A single tyrosine stands among the leucines of one helix in the target, the bacterial large ribosomal subunit protein uL10. The starting design, a 63-residue minibinder with three helices, lies against this helix and reaches across to a nearby strand and loop. Every structure here is computed, and every effect reflects how a predicted interface is rated, with nothing measured.

Target sequence: MNRDQKTKEVEGLKQRFESAKALIFADNKGLKVSEVTELRKKFRSQKVQLKTAKNRLVKKALKEAAISGIDQFFEGPTTIISSEIDPVSPAKILTDFVKDHEKLVIKGGYLGGEILTLEKIKALASLPSKEALYAKLLGCLQNPARQLVSVLAAVPRGLVTAVDAIKKQKENQ

Starting binder: SLEEAERRLRELVERFLRKERENEEISEEDRRKFREAMEEFKKYYKDEDIFFLMYIVFYVLLQ

Modelled complex:
């Protein structure tokens, strides 16, 4: 690939990163061809895009798109899953697929300026209804300590992890 | 201030919940107001589960 081709690929990746509502980074090296084909079919049905590129070019495009803090995801083979429409569908398809295809490894993600851990991606994949989300948020805003206990009983483990981090911070004071 | 941002967020989320139940659309002005209050709240509680919930509401439901 010559310099002009590399520059064009980097620009294409940059535009993808800038237009995507969500980015998820995965390693599908251990999947059989039939499994990758099945995954691509599921992504196509939800208009989710799947792209593999050399990590050096991806890192360059991320810098040009002003996305930082995710270079660690590009150690080893990395596939980029993106959606311009829906941040939930790629997370749901991937987390469901991993249940039956454990060689697929979800490395992390990026949504709206924030890095998504695996736990946050799992939470994104299992969101309750719109009404339930508003109700949960309202409950937390009205009575944070009481509603955090209720949220821990009903929400994914990521929220529990954040509560534990706050508790540990107070102990170190 | 955090108290002001939290109050505005409560008022907006109460409105969003009511509008969802009544099948009314959320205005662009209210979406912008939520973003502003959420960013102020972020200054104090970026790593809290409640902020991630606000973040999900904004980037999944309001965008």
């Amino acid at each position: 690939m010559n310099r002009d081709q590399k520059t064009k690929e980097v620009e294409g990746l940059k535009q993808r990163f800038e237009s995507a509502k969500a980015l998820i980074f995965a390693d599908n090296k251990g999947l059989k061809v039939s499994e990758v084909t099945e995954l691509r079919k599921k992504f196509r049905s939800q208009k989710v895009q799947l792209k593999t590129a050399k990590n050096r070019l991806v890192k360059k495009a991320l810098k040009e798109a002003a996305i930082s803090g995710i270079d660690q995801f590009f150690e080893g083979p990395t596939t980029i899953i993106s959606s311009e429409i829906d941040p939930v569908s790629p997370a749901k398809i991937l987390t469901d697929f991993v249940k039956d295809h454990e060689k697929l490894v979800i490395k992390g993600g990026y949504l709206g300026g924030e890095i998504l851990t695996l736990e946050k991606i799992k939470a994104l994949a299992s969101l309750p209804s719109k009404e339930a989300l508003y109700a949960k948020l309202l409950g937390c805003l009205q009575n944070p300590a009481r509603q955090l206990v209720s949220v821990l009983a009903a929400v994914p483990r990521g929220l529990v992890t954040a509560v534990d981090a706050i508790k540990k911070q107070k102990e170190n004071q | 201030s955090l108290e002001e941002a939290e109050r505005r967020l409560r008022e907006l989320v109460e409105r969003f919940l009511r509008k969802e139940r009544e099948n009314e659309e959320i205005s662009e002005e209210d979406r912008r107001k939520f973003r502003e209050a959420m960013e102020e709240f972020k200054k104090y509680y970026k790593d809290e589960d409640i902020f991630f919930l606000m973040y999900i509401v904004f980037y999944v439901l309001l965008q």

Each variant is built on the parent sequence, the best design up to that point, and compared with it. Swaps are always in the binder.

## Variant 1: E14D, F34L, E48R

E14, on the binder's first helix, rests against target L138, and F34, on the second, meets target L137. E48, on the third, has no lasting partner. Together the swaps give a large predicted loss. The binder cannot be placed reliably, so there are no new contacts to read. Shortening two interface side chains may leave gaps, but no swap is isolated. The parent sequence stays.

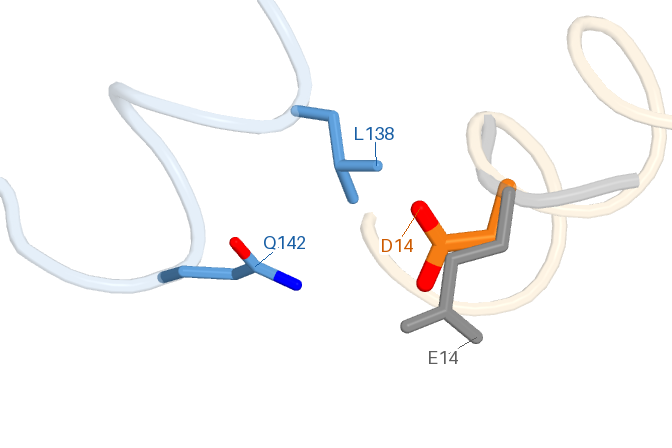
E14D, laid onto the parent's pose, near target L138 and Q142, with the old side chain gray, the new one orange and target residues blue. Throughout, dashed lines are the polar contacts of just the one model drawn; the text goes by what most predictions agree on, which may be fewer bonds.

## Variant 2: L17M

L17, on the first helix, sits against target E131, Y134 and A135. Predicted binding is weaker with methionine, and the swap is dropped. M17 keeps Y134 and A135 but leaves E131. Binder R21 also loses its salt bridge to E131, and binder E20 comes away from Y134. Contacts gained elsewhere do not compensate. Branched leucine probably seats this end of the helix better than a flexible chain does.

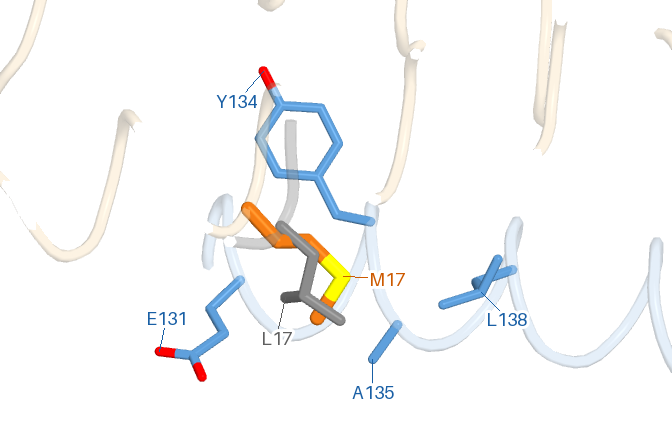
L17M among target E131, Y134, A135 and L138.

## Variant 3: V13F, E20Y, R21K

All three lie on the first helix. V13 nestles among target Y134, L137 and L138, E20 touches target K130, E131 and Y134, and R21 pairs with E131. The set is expected to hurt badly and is discarded. The binder moves: F13 trades L138 for L141, Y20 loses K130, and K21 holds no partner. Binder L9 and R10 also leave target L141. Crowding at position 13 and the lost charge pair are both plausible causes.

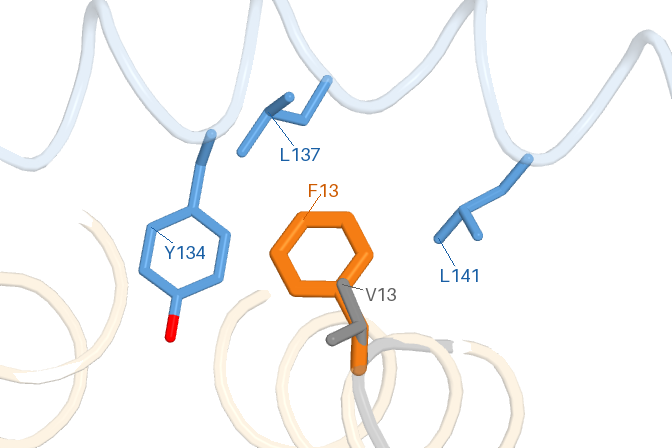
V13F with target Y134, L137 and L141, the old binder laid onto the new pose.

## Variant 4: F16M

F16, on the first helix, has target Y134 as its partner. This one swap brings a large predicted loss and is rejected. No dependable binding geometry emerges. Methionine is also hydrophobic, so the likely missing ingredient is the flat, rigid ring that phenylalanine sets against the tyrosine.

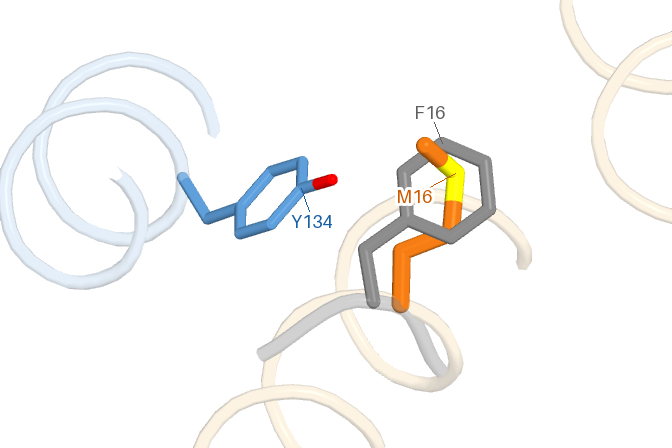
F16M beside target Y134.

## Variant 5: R21D, E48F, V60T

R21 forms the salt bridge with target E131, E48 has no regular contact, and V60, late in the third helix, touches target P87 and L127. Predicted binding is far weaker, so the parent sequence stands. The complex is too uncertain to interpret. Aspartate could repel E131, and threonine brings a hydroxyl to a nonpolar patch, but these effects cannot be separated from that of E48F.

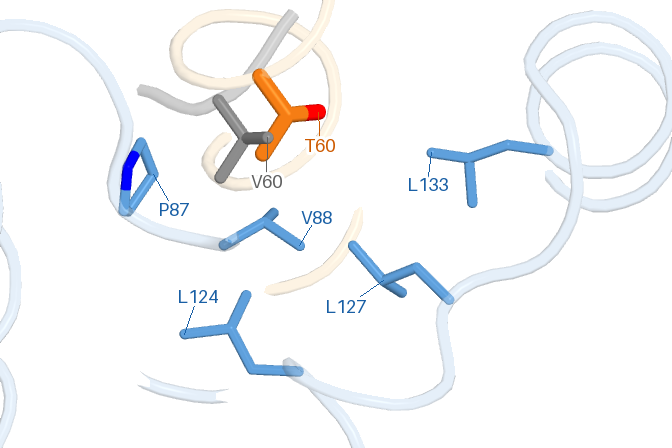
V60T near target P87, V88, L127 and L133.

## Variant 6: V13A

V13 fills the space between target Y134, L137 and L138. Trimming it to alanine is expected to hurt severely, and valine stays. The binder again has no reliable placement. Removing two methyl groups probably leaves a cavity in the hydrophobic center of the interface. With the phenylalanine of variant 3, this hints at a narrow size preference, though only alanine is tested alone.

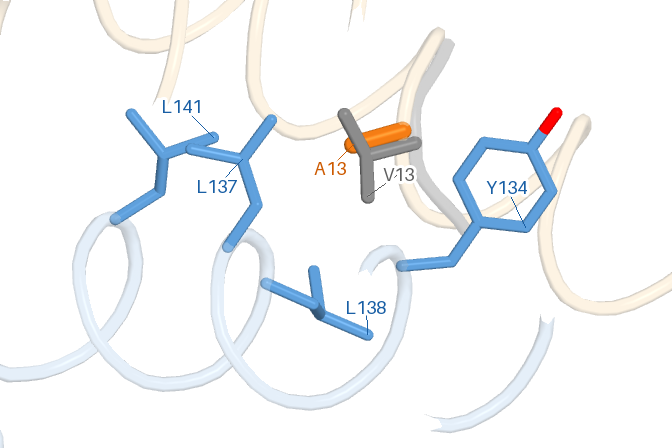
V13A, laid onto the parent's pose, among target Y134, L137, L138 and L141.

## Variant 7: Y55L

Y55, on the third helix, lies along target L111, G112 and E114 and hydrogen bonds to their backbone. Leucine gives a predicted gain and enters the parent sequence. L55 touches G112 and E114 without those hydrogen bonds. Along the same helix, F51 now reaches target E114, I56 reaches target L133 and V60 reaches target V88. The smaller side chain may let the whole helix settle, which could be worth more than the polar bonds.

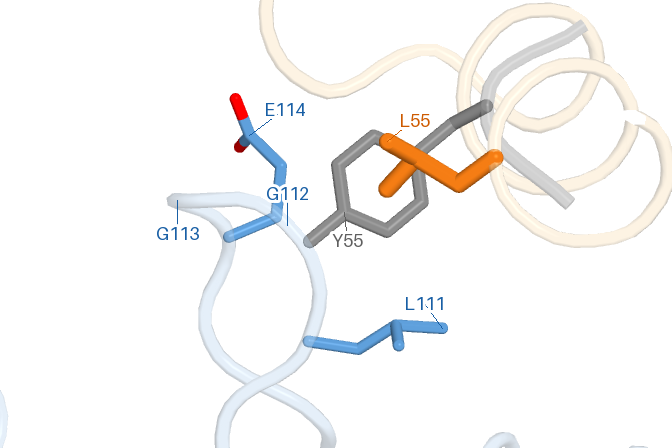
Y55L against target L111, G112, G113 and E114.

## Variant 8: I56V

The next residue, I56, contacts target L127 and L133. Predicted binding is stronger with valine, which is carried forward. V56 has the same partners, so the contacts do not explain the change. Perhaps the space is tight and valine offers similar branched, nonpolar chemistry with less crowding.

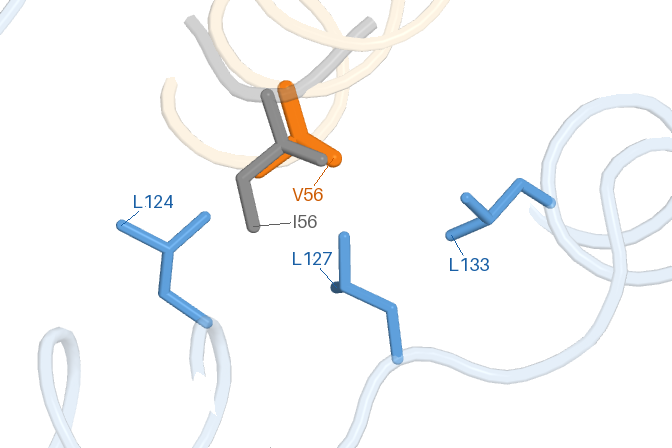
I56V near target L124, L127 and L133.

## Variant 9: D47N, L53M, V60M

D47, in the loop before the third helix, has no consistent partner. L53 lies against target K136 and L137, and V60 against target P87, V88 and L127. The result is a large predicted loss, and none of the swaps is kept. N47 grazes target E114, M53 retains both partners, and M60 loses L127. Two flexible methionines may fit less snugly than the branched residues, but the modest contact changes do not single out a cause.

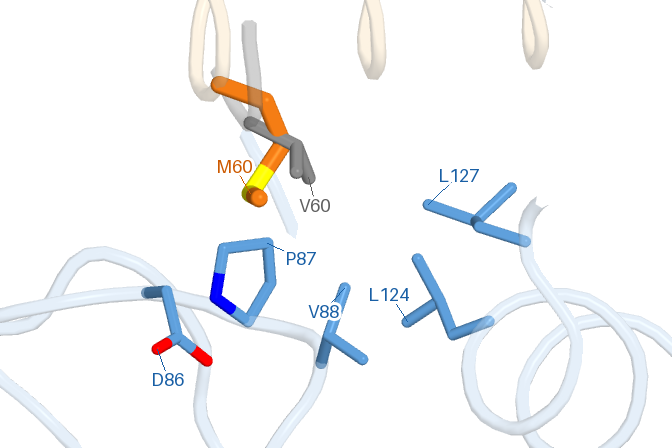
V60M near target P87, V88, L124 and L127.

## Variant 10: E14R

E14 lies against target L138, and arginine reverses its charge. The swap is expected to hurt a great deal and is set aside. The binder repositions, R14 finds no lasting partner, and binder I50 loses target L141. Since the shorter aspartate also appears in a losing set in variant 1, glutamate may supply a useful combination of reach and charge.

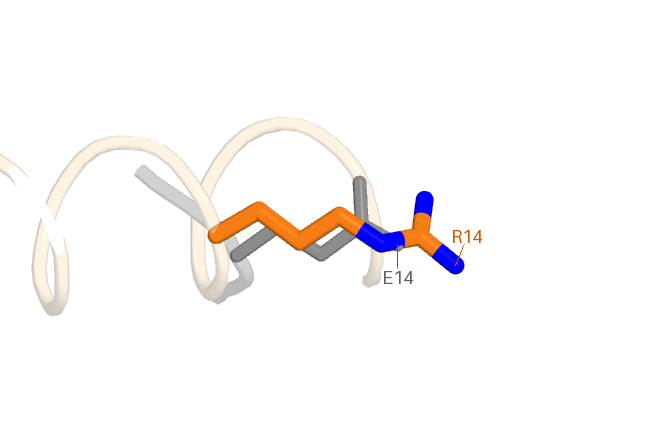
E14R, with the old binder laid onto the new pose and no target residue close enough to draw.

## Variant 11: F52K

In the current parent sequence, F52 on the third helix covers target L116, K120 and A123. With lysine, predicted binding is much weaker, so phenylalanine remains. The binder adopts a different placement, with K52 at target V160, and binder K42, F51 and L55 all lose target E114. A positive charge probably suits neither this largely nonpolar patch nor the neighboring K120.

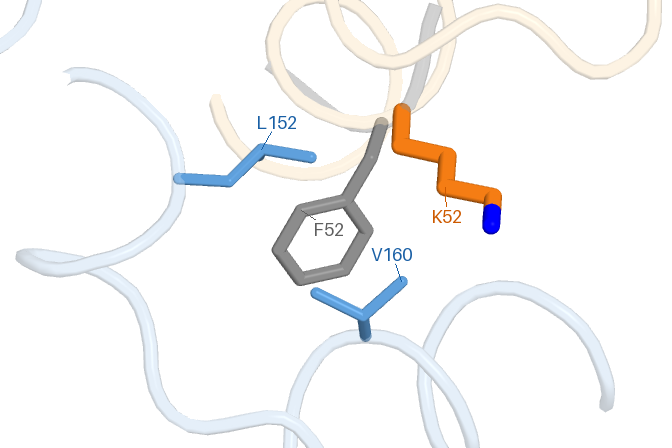
F52K with target L152 and V160, the old binder laid onto the new pose.

## Variant 12: K46D

K46 sits in the loop between the second and third helices, with no persistent target contact. A large predicted loss follows, and the swap is rejected. D46 has no partner either, and the only contact lost is between binder L17 and target A135. That does not account for the size of the effect. An acid here might disturb the binder's own loop, which already leads into D47, E48 and D49.

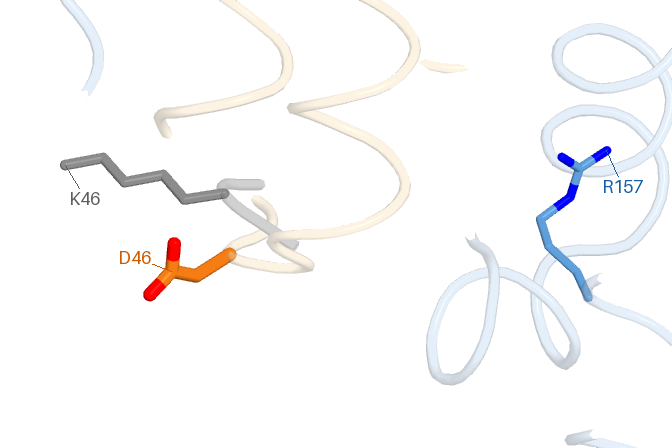
K46D with target R157.

## Variant 13: E6M, F41Y, Y59Q

E6, on the first helix, forms a salt bridge with target R146, which F41 on the second helix brushes. Y59, on the third, rests on target L111 and G112. The combination is expected to help, and all three swaps join the parent sequence. M6 lightly touches target L141 and Q147, Y41 has no steady partner, and Q59 keeps only L111. Binder I50 loses target L141, and binder V60 loses target P87. These sparser contacts do not explain the gain, and no one swap can take the credit.

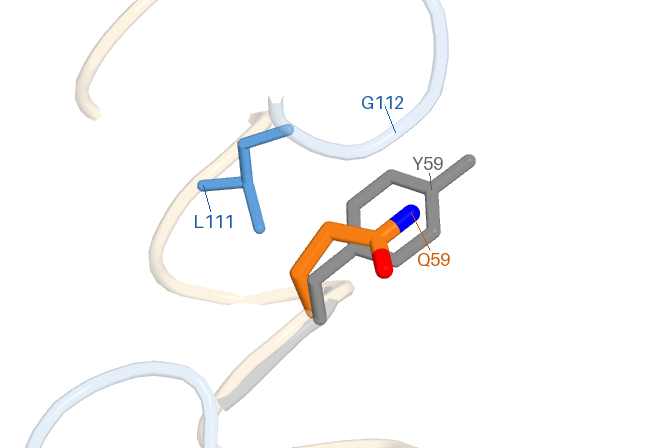
Y59Q beside target L111 and G112.

## Variant 14: F52I

F52 now leans on target L116 and K120. Isoleucine keeps the position hydrophobic but removes the ring. The predicted loss is large, and the parent sequence is unchanged. I52 makes no lasting contact, while binder I50 leaves target C140 and binder L55 leaves target L111. Taken with F52K, this suggests that the patch needs the reach and broad face of an aromatic ring.

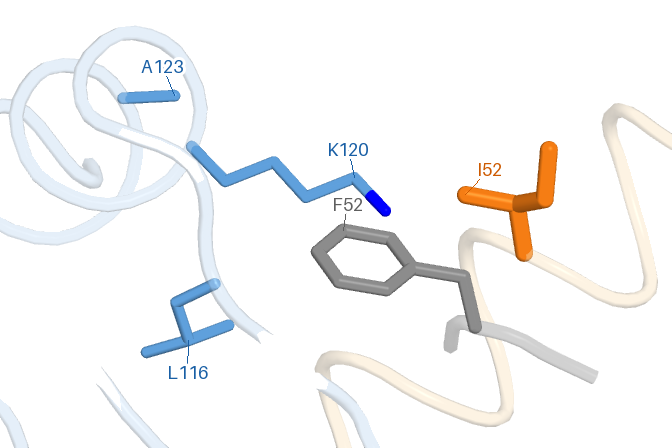
F52I near target L116, K120 and A123.

## Variant 15: Q59M

Q59 touches target L111. Predicted binding is essentially unchanged with methionine, so glutamine stays. M59 keeps L111 and adds the target's G112 and K21. The extra contact brings no evident benefit, which suggests a tolerant position at the rim of the interface.

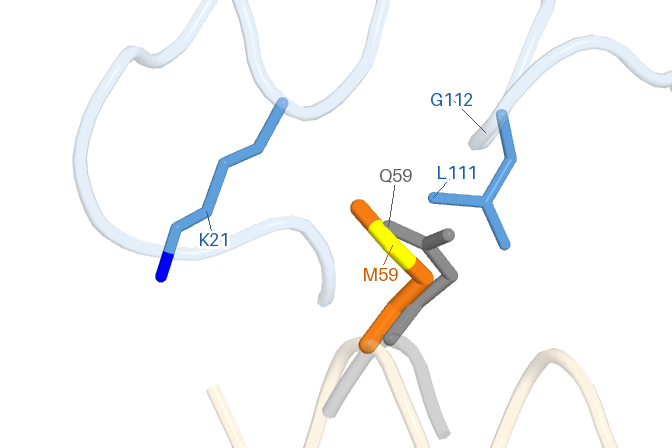
Q59M with target K21, L111 and G112.

## Variant 16: L17M, Q59M, V60M

L17 contacts target E131, Y134 and A135, Q59 contacts target L111, and V60 contacts target V88 and L127. The three methionines are expected to hurt and are not retained. M59 spreads out as before, and M60 adds target P87. M17 again leaves E131. Binder E20 gains a salt bridge to target K130 but loses E131 and Y134, and binder R21 no longer lies snugly against E131. Because L17M alone gives a predicted loss on an earlier parent and Q59M is neutral, L17M is the likeliest cause, though V60M may contribute.

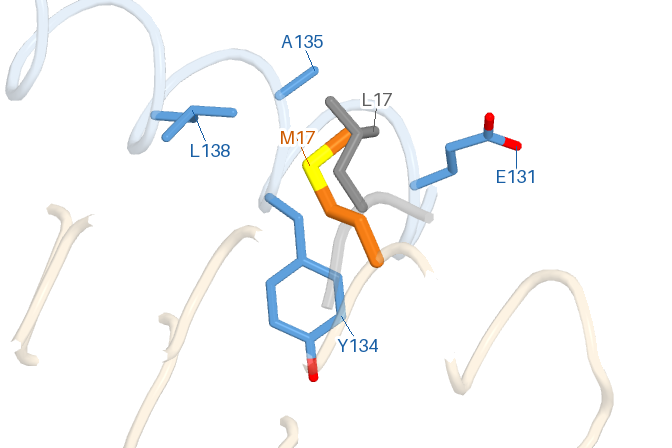
L17M among target E131, Y134, A135 and L138.

## Variant 17: E3M

E3, near the start of the first helix, has no regular target partner. The swap makes no appreciable difference to predicted binding and is not adopted. M3 finds no partner either, so the position probably lies outside the working interface.

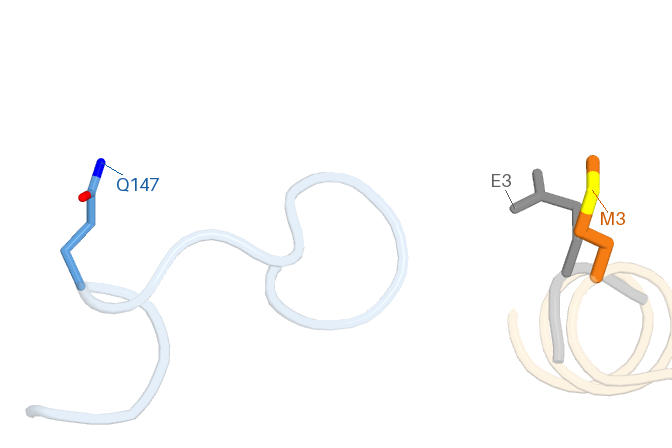
E3M with target Q147.

## What this target wants from a binder

The best design is variant 13, carrying E6M, F41Y, Y55L, I56V and Y59Q. Its modelled interface is confident, and its predicted binding is much stronger than that of the starting design.

Final binder: SLEEAMRRLRELVERFLRKERENEEISEEDRRKFREAMEEYKKYYKDEDIFFLMLVVFQVLLQ

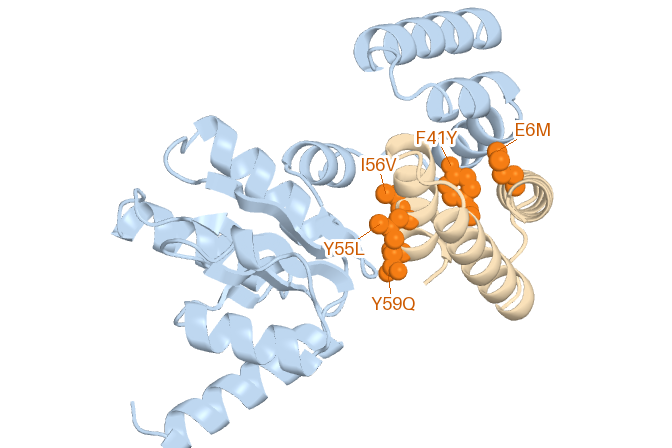
The final complex, with the target pale blue, the binder pale orange and side chains that differ from the start as orange spheres.

The predictions favor close hydrophobic coverage of target Y134, L137 and L138. On the binder's first helix, that means valine at 13, an aromatic ring at 16 and leucine at 17. Binder F34, L53, M54, V57 and L61 complete the cover, though none is tested alone. At the margins, glutamate at 14 is favored, and in the final model it hydrogen bonds to target Q142. The salt bridges from binder R21 to target E131 and from binder K42 to target E114 also persist.

On the third helix, the predictions favor phenylalanine at 52 against target L116 and K120, leucine over tyrosine at 55, and valine over isoleucine at 56. Valine at 60 is the cautious choice, since its replacements appear only in losing combinations. Positions 3 and 59 have some latitude.

They argue against shrinking V13, removing the rings at 16 or 52, putting methionine at 17, and reversing the charge at 14 or 46. Added contacts or hydrogen bonds do not guarantee a predicted gain on this surface, where the fit of each side chain appears to matter more.